# Editing an antibody Fv against a nuclear transport factor 2 family protein

The target is a nuclear transport factor 2 family protein from Deferribacterales, possibly a single domain of it.

Target sequence: MMTPKQIIEHRARLYTEKNGGGVYDLYSENSDLKRFFTDIESFCVRFSEITGESSHAGLNIVKELVKGKLAEVTFIEYFSKEDKILSFFSRSRLILEEGRWRILREEREMSIK

Starting Fv: VH: QVQLVQSGAEVKKPGSSVKVSCKASGGTFKDAIYSWVRQAPGQGLEWMGWIFDYNGNTNYAQKFQGRVIITADESSNTAYMELNSLKSEDTAVYYCAKNDNDDFGILFAISVGAKEIWGQGTMVTVSS VL: DIVLTQTPLSLPVSLGDQASISCRSSQSLLESLGDTDLHWYLQKPGQSPKLLIYKVSKRASGVPDRFSGSGSGTDFTLKISRVEAEDLGVYFCSQLGEGAMMTFGAGTKLELK

This is the structural model for those sequences.
């Protein structure tokens, strides 16, 4: 239904809405995130703490690549914290599971302006 | 600057247990991963497991499952590794490593990066 | 489970030589952007390991540019363009696998002839 690119765009919107449960549900059961946070309530508590200190400030999709049931989205994401804009160059790998793209593993590094 | 200071060397008998501590000093960080890696004399590195400091979730190498317990105490900035039912083959230097996570973009993409810090190592000798 | 095979296990050199160390994975590493979770560590005598190269080719902070990493799929290489005395020690490749589990190669000892 949603494309890999649309999943990343939806995550940005859920982040802006401070919807931690919605964010958690975008991830595969085999994702790194769900290995660190094995239950949705624990994740939502941490998500609420972080979104109380920072705001999502923008998203720029750079590339989308789809290979069968695997996909990769490369993007730049911006956050506002303490009146500073931080930017991250990010790569998300997604897997198609039961008709839905779900995030499996992510990498990022802070971009220097 | 954060430093990891481990507890001192230990000599243990077979069948006993050891608990090694790893204290982070020079700062307090949330969302840290503490990993434990050992090195038998003259041998390579062997990963044992990690703990996610924020919530205490762990992941252990299959070889150590059932014998290793990794814990963390956020209030003291200290991680612990306990290895039970010691054998002579467990004689090794035990290292802790910490990944400082001071970025929060997608929040929870924890990966090996340039800010990895290692403790000095703790020699554990298991002999009769 | 992934096995990392390093060759050679011992590499005698003279100072100023070029050195090349190989790491081969028993399975294809997950690869989508040319970066992988394959890393290189240097352990100098009497010291704990230190991260040298991360994600195949990225130098850790303070690592001189005579060190370079390359590779993809199952075959990876660390090169030192001109060996210096402080470069002597044991080099380990490592991979971050499922569940953020680490695997290490057996090591390559870089030593003087």
């Amino acid at each position: 239904m949603m494309t890999p690119k649309q999943i990343i765009e939806h995550r940005a919107r859920l982040y802006t809405e401070k919807n931690g449960g919605g964010v958690y549900d975008l991830y595969s059961e085999n994702s790194d995130l769900k290995r660190f946070f094995t239950d949705i309530e624990s994740f939502c508590v941490r998500f609420s703490e972080i979104t109380g200190e920072s705001s999502h400030a923008g998203l720029n999709i750079v590339k989308e690549l789809v290979k069968g049931k695997l996909a990769e989205v490369t993007f730049i994401e911006y956050f506002s914290k303490e009146d500073k804009i931080l930017s991250f160059f990010s790569r998300s790998r997604l897997i198609l599971e039961e008709g839905r793209w779900r995030i499996l593993r992510e990498e990022r590094e802070m971009s220097i302006k | 600057q954060v430093q990891l200071v481990q507890s001192g060397a230990e000599v243990k008998k077979p069948g006993s247990s050891v608990k090694v501590s790893c204290k982070a000093s020079g700062g307090t960080f949330k969302d840290a991963i503490y990993s434990w890696v050992r090195q038998a004399p003259g041998q390579g590195l062997e990963w044992m497991g990690w703990i996610f400091d924020y919530n205490g979730n762990t992941n252990y190498a299959q070889k150590f499952q059932g014998r290793v317990i990794i814990t963390a105490d956020e209030s003291s900035n200290t991680a612990y590794m306990e290895l039970n039912s010691l054998k002579s083959e467990d004689t090794a230097v035990y290292y802790c490593a910490k990944n400082d996570n001071d970025d929060f973009g997608i929040l929870f993409a924890i990966s090996v990066g340039a800010k990895e810090i290692w403790g000095q190592g703790t020699m554990v000798t298991v002999s009769s | 489970d992934i096995v990392l095979t390093q060759t050679p296990l011992s590499l005698p050199v003279s100072l100023g030589d070029q050195a090349s160390i190989s790491c081969r994975s028993s399975q294809s590493l997950l690869e989508s952007l040319g970066d992988t979770d394959l890393h290189w560590y240097l352990q100098k005598p009497g010291q704990s390991p230190k991260l040298l190269i991360y994600k195949v080719s990225k130098r850790a902070s303070g690592v001189p540019d005579r060190f370079s990493g390359s590779g993809s799929g199952t075959d990876f290489t660390l090169k030192i363009s001109r060996v210096e005395a402080e470069d002597l020690g044991v080099y380990f490749c490592s991979q971050l696998g499922e569940g953020a589990m680490m695997t290490f190669g057996a090591g390559t000892k870089l030593e003087l002839k």

Every structure here is a model, and every effect on binding is computed from those models rather than measured. Residues are numbered sequentially along each chain, not by an antibody scheme.

In the starting design, heavy-chain Ile33, Trp50, Phe52 and Ile110 gather around target Phe36, while heavy-chain Asp31 forms a salt bridge with target Arg46. CDR-H3 lays hydrophobic side chains against target Phe43, Ile50 and Phe79. The light chain meets charged strand residues, including target Arg91 and Arg105.

## Step 1

The edits are heavy-chain N57E and F104Y with light-chain D37E. Asn57 hydrogen-bonds to the backbone of target Phe36, Phe104 rests on target Ser54, Phe79, Lys81 and Leu86, and Asp37 pairs with target Arg105.

If these edits go ahead, the running best is predicted to be by far the better binder. The variant cannot be placed reliably on the target, so no contacts explain the loss. The starting design stays.

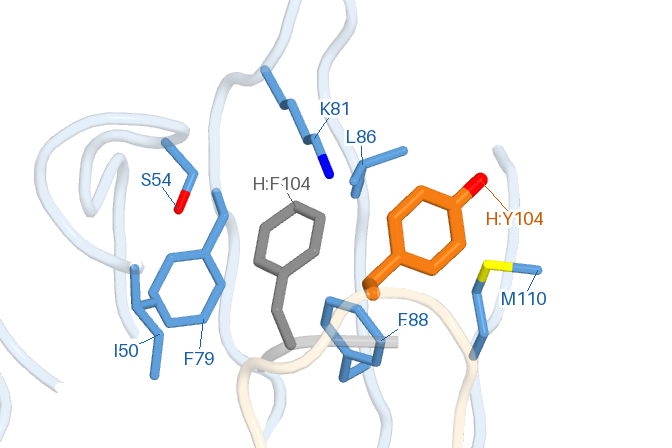
Heavy-chain F104Y near target Phe79, Lys81 and Leu86, with the old side chain gray, the new one orange and target residues blue. Here and below, any dashes link polar atoms that lie close in one sampled model; the description keeps to bonds found in a majority of the models.

## Step 2

Heavy-chain Y54Q and N57R alter CDR-H2. Tyr54 lies against target Phe37 and Arg46 and hydrogen-bonds to Glu49, while Asn57 holds the target Phe36 backbone.

Introducing the pair sharply decreases predicted affinity, and it is dropped. The pose is again uncertain. Both steps replace Asn57, which suggests its hydrogen bond matters, though neither isolates it.

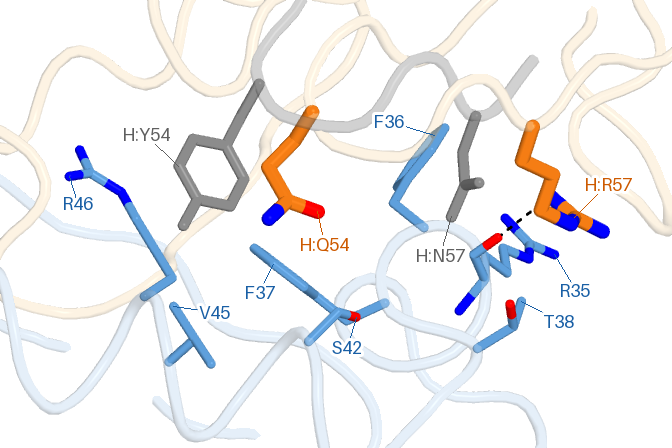
Heavy-chain Y54Q and N57R near target Phe36, Phe37 and Arg46.

## Step 3

Heavy-chain D103Y in CDR-H3 comes with light-chain E98L in CDR-L3. Asp103 has no stable contact, and Glu98 only grazes target Arg35 and Arg105.

Predicted affinity, with the running best as reference, increases. Tyr103 settles on target Leu86, Phe88 and Met110, Leu98 meets target Leu104, and heavy-chain Ile106 gains target Phe79. Trading two little-used carboxylates for hydrophobic contact probably helps. Both edits carry forward.

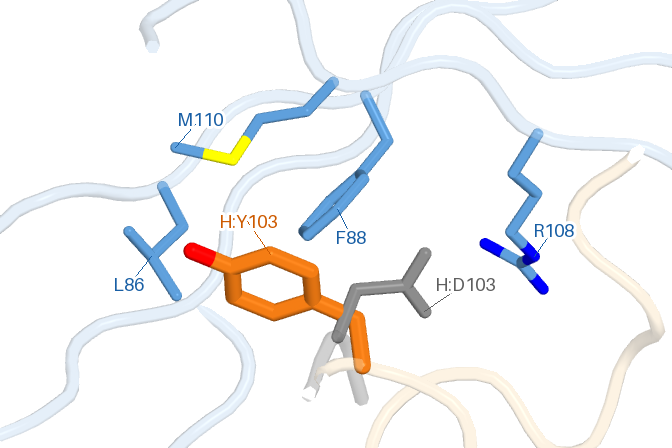
Heavy-chain D103Y with target Leu86, Phe88 and Met110.

## Step 4

Heavy-chain Y54V and G105K join light-chain L33A. Tyr54 contacts target Phe37, Arg46 and Glu49, and Gly105 skims target Tyr15 and Ile50. Leu33, in CDR-L1, covers target Leu65, Leu70, Ala71 and Glu72.

With these edits made, the running best is expected to remain the better binder. Val54 keeps the packing but loses the Glu49 hydrogen bond, Lys105 finds no partner, and Ala33 hardly reaches the target. The shortened side chains may account for the loss.

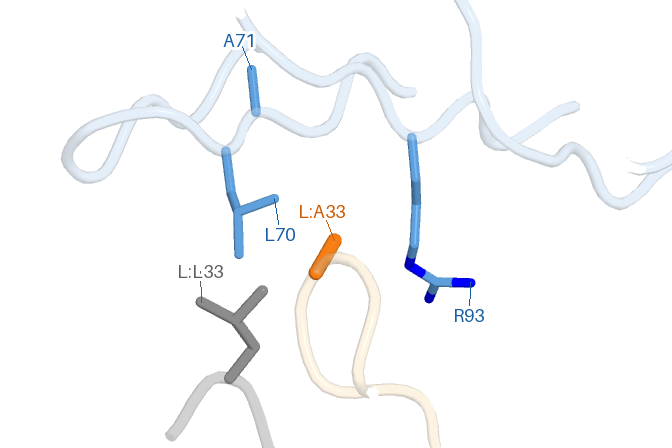
Light-chain L33A near target Leu70, Ala71 and Arg93, with the old binder overlaid on the new pose.

## Step 5

Heavy-chain Y103D, I106S and I110Y all fall in CDR-H3. Tyr103 covers target Leu86, Phe88 and Met110, Ile106 contacts target Tyr15 and Phe79, and Ile110 touches target Phe36.

Introducing them leaves computed affinity about unchanged, so the running best stays. Asp103 forms a salt bridge with target Arg46, Ser106 disengages, and Tyr110 keeps the Phe36 contact. The new charge pair may offset the lost packing.

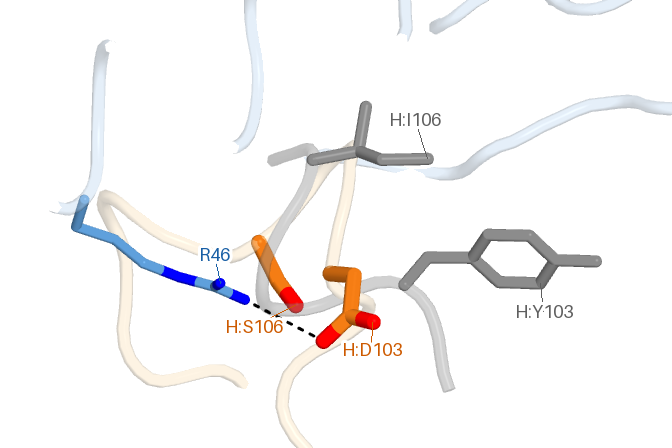
Heavy-chain I106S and Y103D with target Arg46, the old binder overlaid on the new pose.

## Step 6

The edits are heavy-chain A109Y and light-chain G97D. Ala109 sits against target Glu106, and the Gly97 backbone hydrogen-bonds to target Arg105.

Modelled affinity decreases relative to the running best, and neither edit is kept. Tyr109 bonds to the backbone of target Arg108 and Asp97 retains the Arg105 bond, while light-chain Lys55 leaves target Glu107. These contacts do not clearly explain the result.

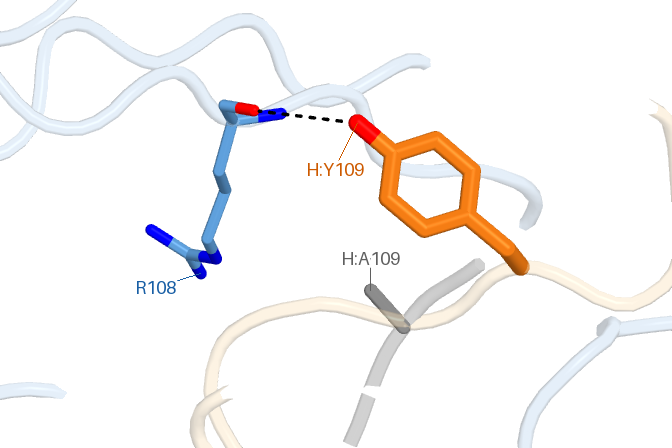
Heavy-chain A109Y with target Arg108, the old binder overlaid on the new pose.

## Step 7

Light-chain L33T and L98Y replace two leucines. Leu33 lies on target Leu65 and Leu70 through Glu72, and Leu98 on target Leu104.

If both go ahead, the running best is predicted to bind better, so it stays. Tyr98 touches target Leu104 and Arg105, but Thr33 makes only glancing contacts. As in step 4, light-chain Leu30 loses target Arg93, so looser CDR-L1 packing is a plausible cause.

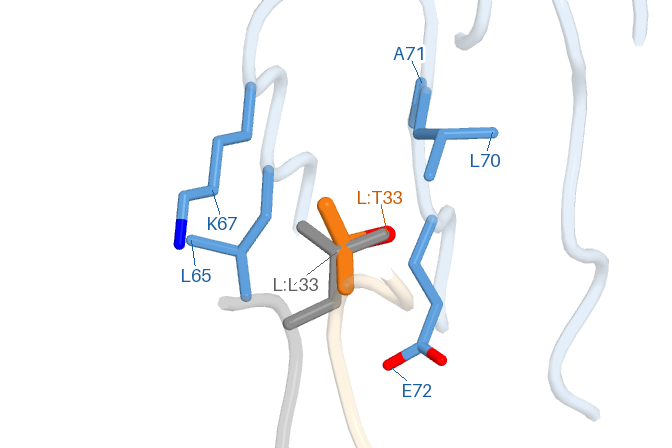
Light-chain L33T near target Leu65, Leu70, Ala71 and Glu72.

## Step 8

Heavy-chain G113L accompanies light-chain A100F. Gly113, in CDR-H3, has no lasting contact, and Ala100, in CDR-L3, now only brushes target Asp32 and Arg105.

Introducing the pair increases predicted affinity, and both carry forward. Phe100 meets target Phe36, while Leu113 makes no steady contact and heavy-chain Phe108 loses target Phe37. The added aromatic packing is a likely contributor, though it is not tested alone.

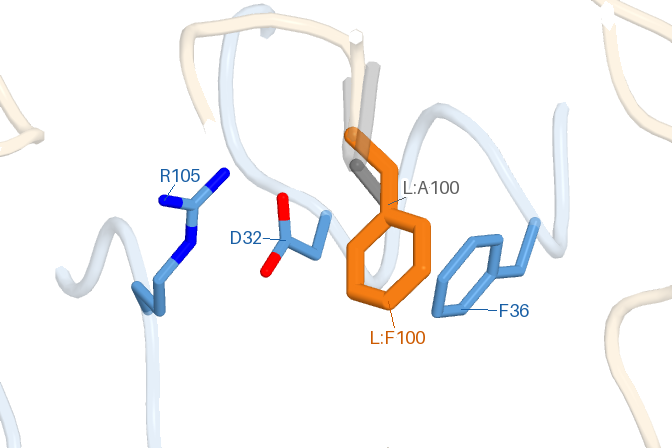
Light-chain A100F with target Asp32, Phe36 and Arg105.

## Step 9

Heavy-chain N99R in CDR-H3 joins light-chain M101R and M102W in CDR-L3. None of the old residues consistently touches the target.

Computed affinity rises above that of the running best, and all three edits carry forward. The new residues make no steady contact either, although heavy-chain Val112 gains target Glu107 and light-chain Leu96 loses its packing against target Arg105. Direct contacts do not explain the gain; the loops may be supported differently.

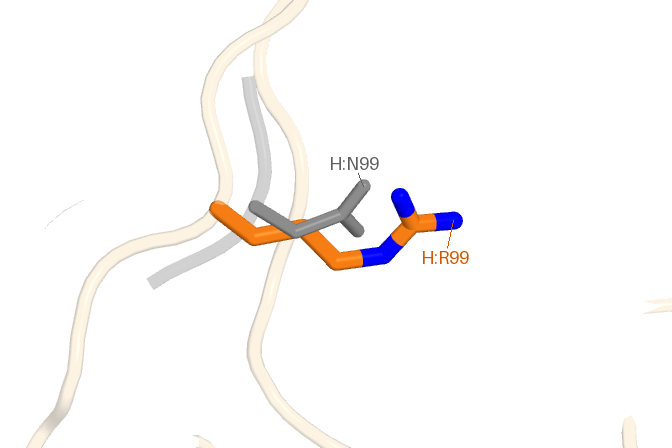
Heavy-chain N99R, with no target residue close enough to draw.

## Step 10

The edits are heavy-chain N55G and light-chain D37H. Asn55 hydrogen-bonds to the target Phe36 backbone, and Asp37 forms salt bridges with target Arg93 and Arg105, close to the like-charged Glu107.

Should these go in, the running best is expected to keep its lead. Gly55 makes no stable contact, and His37 trades both salt bridges for packing and a hydrogen bond with Glu107. Relieving the repulsion apparently does not repay the lost polar contacts.

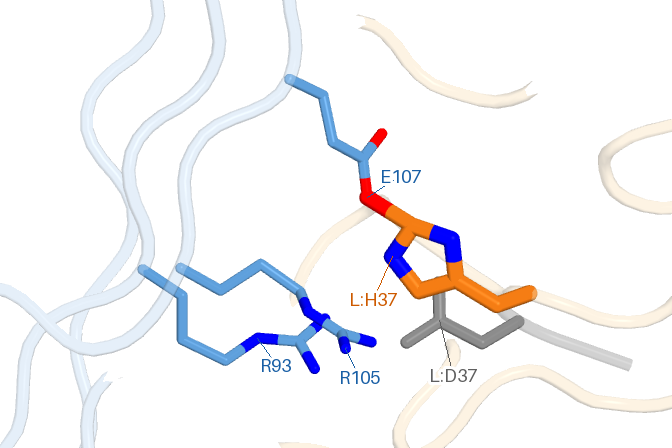
Light-chain D37H with target Arg93, Arg105 and Glu107.

## Step 11

Light-chain A60K in CDR-L2 comes with the light-chain reversion F100A. Ala60 has no regular partner, while Phe100 rests on target Asp32 and Phe36.

Introducing them lowers predicted affinity, so both are dropped. Lys60 gains no contact, Ala100 keeps only Phe36, and heavy-chain Val112 loses its backbone pairing with target Glu106. Together with step 8, this suggests a benefit from the ring at position 100.

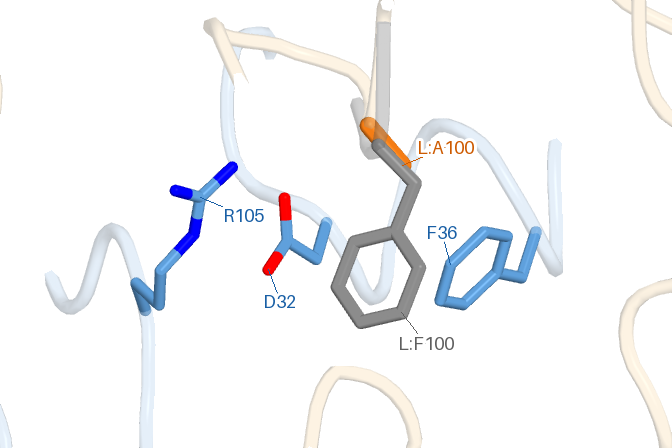
Light-chain F100A with target Asp32, Phe36 and Arg105.

## Step 12

Heavy-chain N59G and light-chain L96G remove two side chains. Asn59, in CDR-H2, grazes target Arg35, and the backbone of Leu96, in CDR-L3, bonds to target Arg105.

Modelled affinity falls against the running best, which stays. Neither glycine holds the target, and amid several contact shifts heavy-chain Asn57 loses its bond to target Thr38. Added flexibility may unsettle the loops, since even a backbone bond disappears.

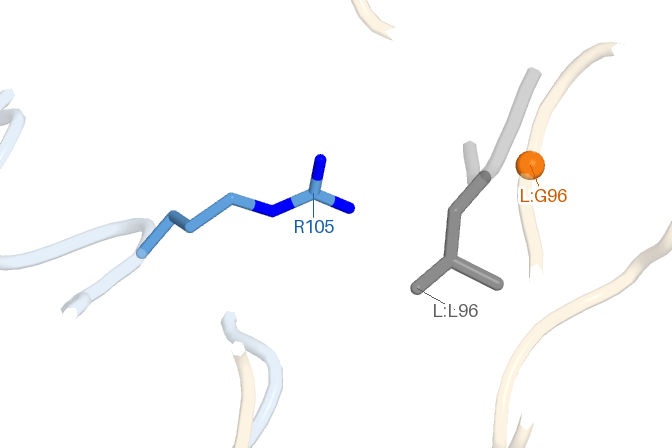
Light-chain L96G with target Arg105.

## Step 13

Heavy-chain I106L and L107Y join light-chain F100L. Ile106 lies against target Phe79, Lys81, Leu86 and Phe88, Leu107 against target Phe79, Phe88 and Arg108, and Phe100 against target Asp32 and Phe36.

If these go ahead, the running best is predicted to remain the stronger binder. Leu106 loses Lys81 and Leu86, Tyr107 adds target Arg11 and a hydrogen bond to Glu77, and Leu100 keeps both partners. Side-chain shape may matter more here than added contacts, but no single edit can be blamed.

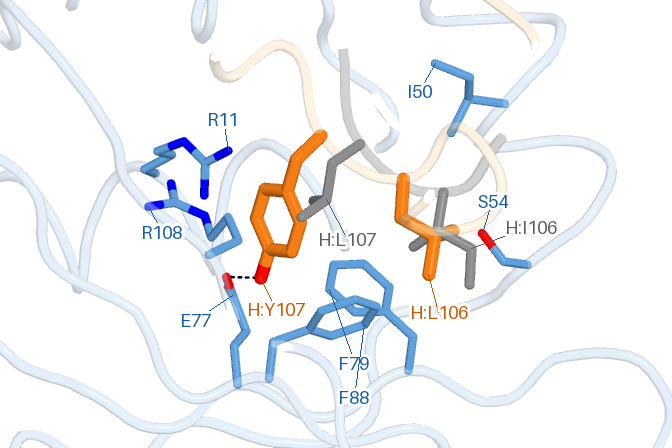
Heavy-chain L107Y and I106L near target Arg11, Glu77, Phe79 and Phe88.

## Step 14

Heavy-chain A109R and light-chain G34E add charges. Ala109 lightly touches target Leu33 and Glu106, and Gly34, in CDR-L1, has no steady partner.

Introducing them leaves predicted affinity essentially unchanged, and neither is kept. Arg109 forms salt bridges with target Glu77 and Glu106 but approaches Arg11. Glu34 pairs with target Lys63 and Arg91 but approaches Glu72. Repulsion and the cost of shedding water may cancel the gains.

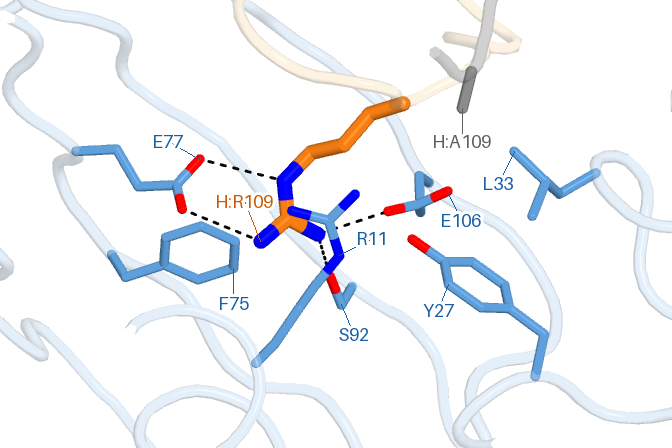
Heavy-chain A109R among target Arg11, Phe75, Glu77 and Glu106.

## Step 15

Heavy-chain F52Y accompanies light-chain S32T and L33V. Phe52 sits on target Phe36 and Phe37, Ser32 skims target Arg93, and Leu33 now rests only on target Ala71.

Computed affinity is roughly maintained, and the running best stays. Tyr52 keeps both aromatic partners, Thr32 disengages, and the Val33 backbone bonds to Arg93. These conservative edits seem to exchange minor contacts while preserving the aromatic packing.

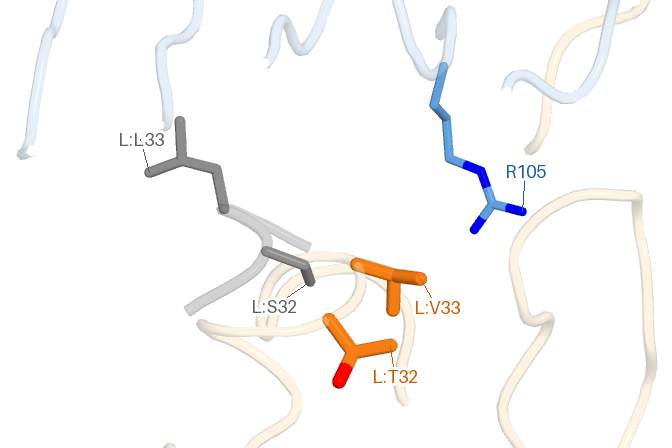
Light-chain L33V and S32T with target Arg105, the old binder overlaid on the new pose.

## The resulting design

The overall best is the design from step 9, predicted to bind far better than the start. It carries heavy-chain N99R, D103Y and G113L with light-chain E98L, A100F, M101R and M102W.

Final Fv: VH: QVQLVQSGAEVKKPGSSVKVSCKASGGTFKDAIYSWVRQAPGQGLEWMGWIFDYNGNTNYAQKFQGRVIITADESSNTAYMELNSLKSEDTAVYYCAKRDNDYFGILFAISVLAKEIWGQGTMVTVSS VL: DIVLTQTPLSLPVSLGDQASISCRSSQSLLESLGDTDLHWYLQKPGQSPKLLIYKVSKRASGVPDRFSGSGSGTDFTLKISRVEAEDLGVYFCSQLGLGFRWTFGAGTKLELK

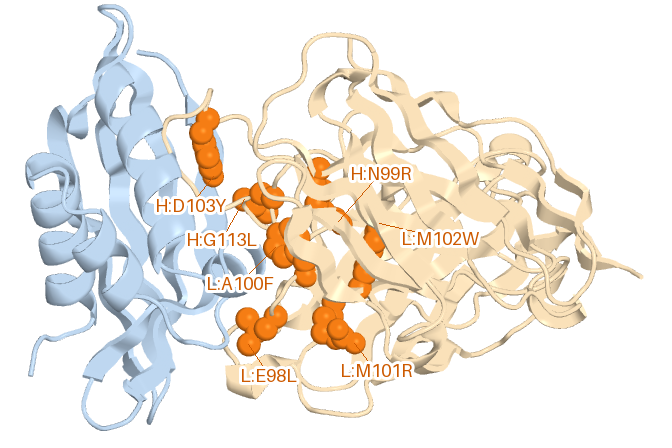
The final complex, with the target pale blue, the binder pale orange and side chains that differ from the start as orange spheres.

## What this target wants

The predictions favor hydrophobic cover over the target's aromatic patches. Target Phe36 is surrounded by heavy-chain Ile33, Trp50, Phe52 and Ile110 and light-chain Phe100. Heavy-chain Asn55 and Asn57 supply amides for its backbone, and heavy-chain Tyr54 links target Phe37 to Glu49. Heavy-chain Tyr103, Ile106 and Leu107 cover the patch around target Phe79 and Phe88, while heavy-chain Phe108 meets target Phe43 and Phe47.

Along the strands, the predictions favor light-chain Leu98 on target Leu104, light-chain Asp37 between target Arg93 and Arg105, and backbone bonds from light-chain Leu96 and Gly97 to that same Arg105. Heavy-chain Arg99 with light-chain Arg101 and Trp102 is favored as a set, perhaps indirectly.

Designs fare worse in the models when they put a charge at heavy-chain position 57, alanine or threonine at light-chain position 33, or glycine in place of a hydrogen-bonding residue. Extra salt bridges beside like charges bring no clear predicted gain. Because every step combines edits, these preferences for individual positions remain inferences.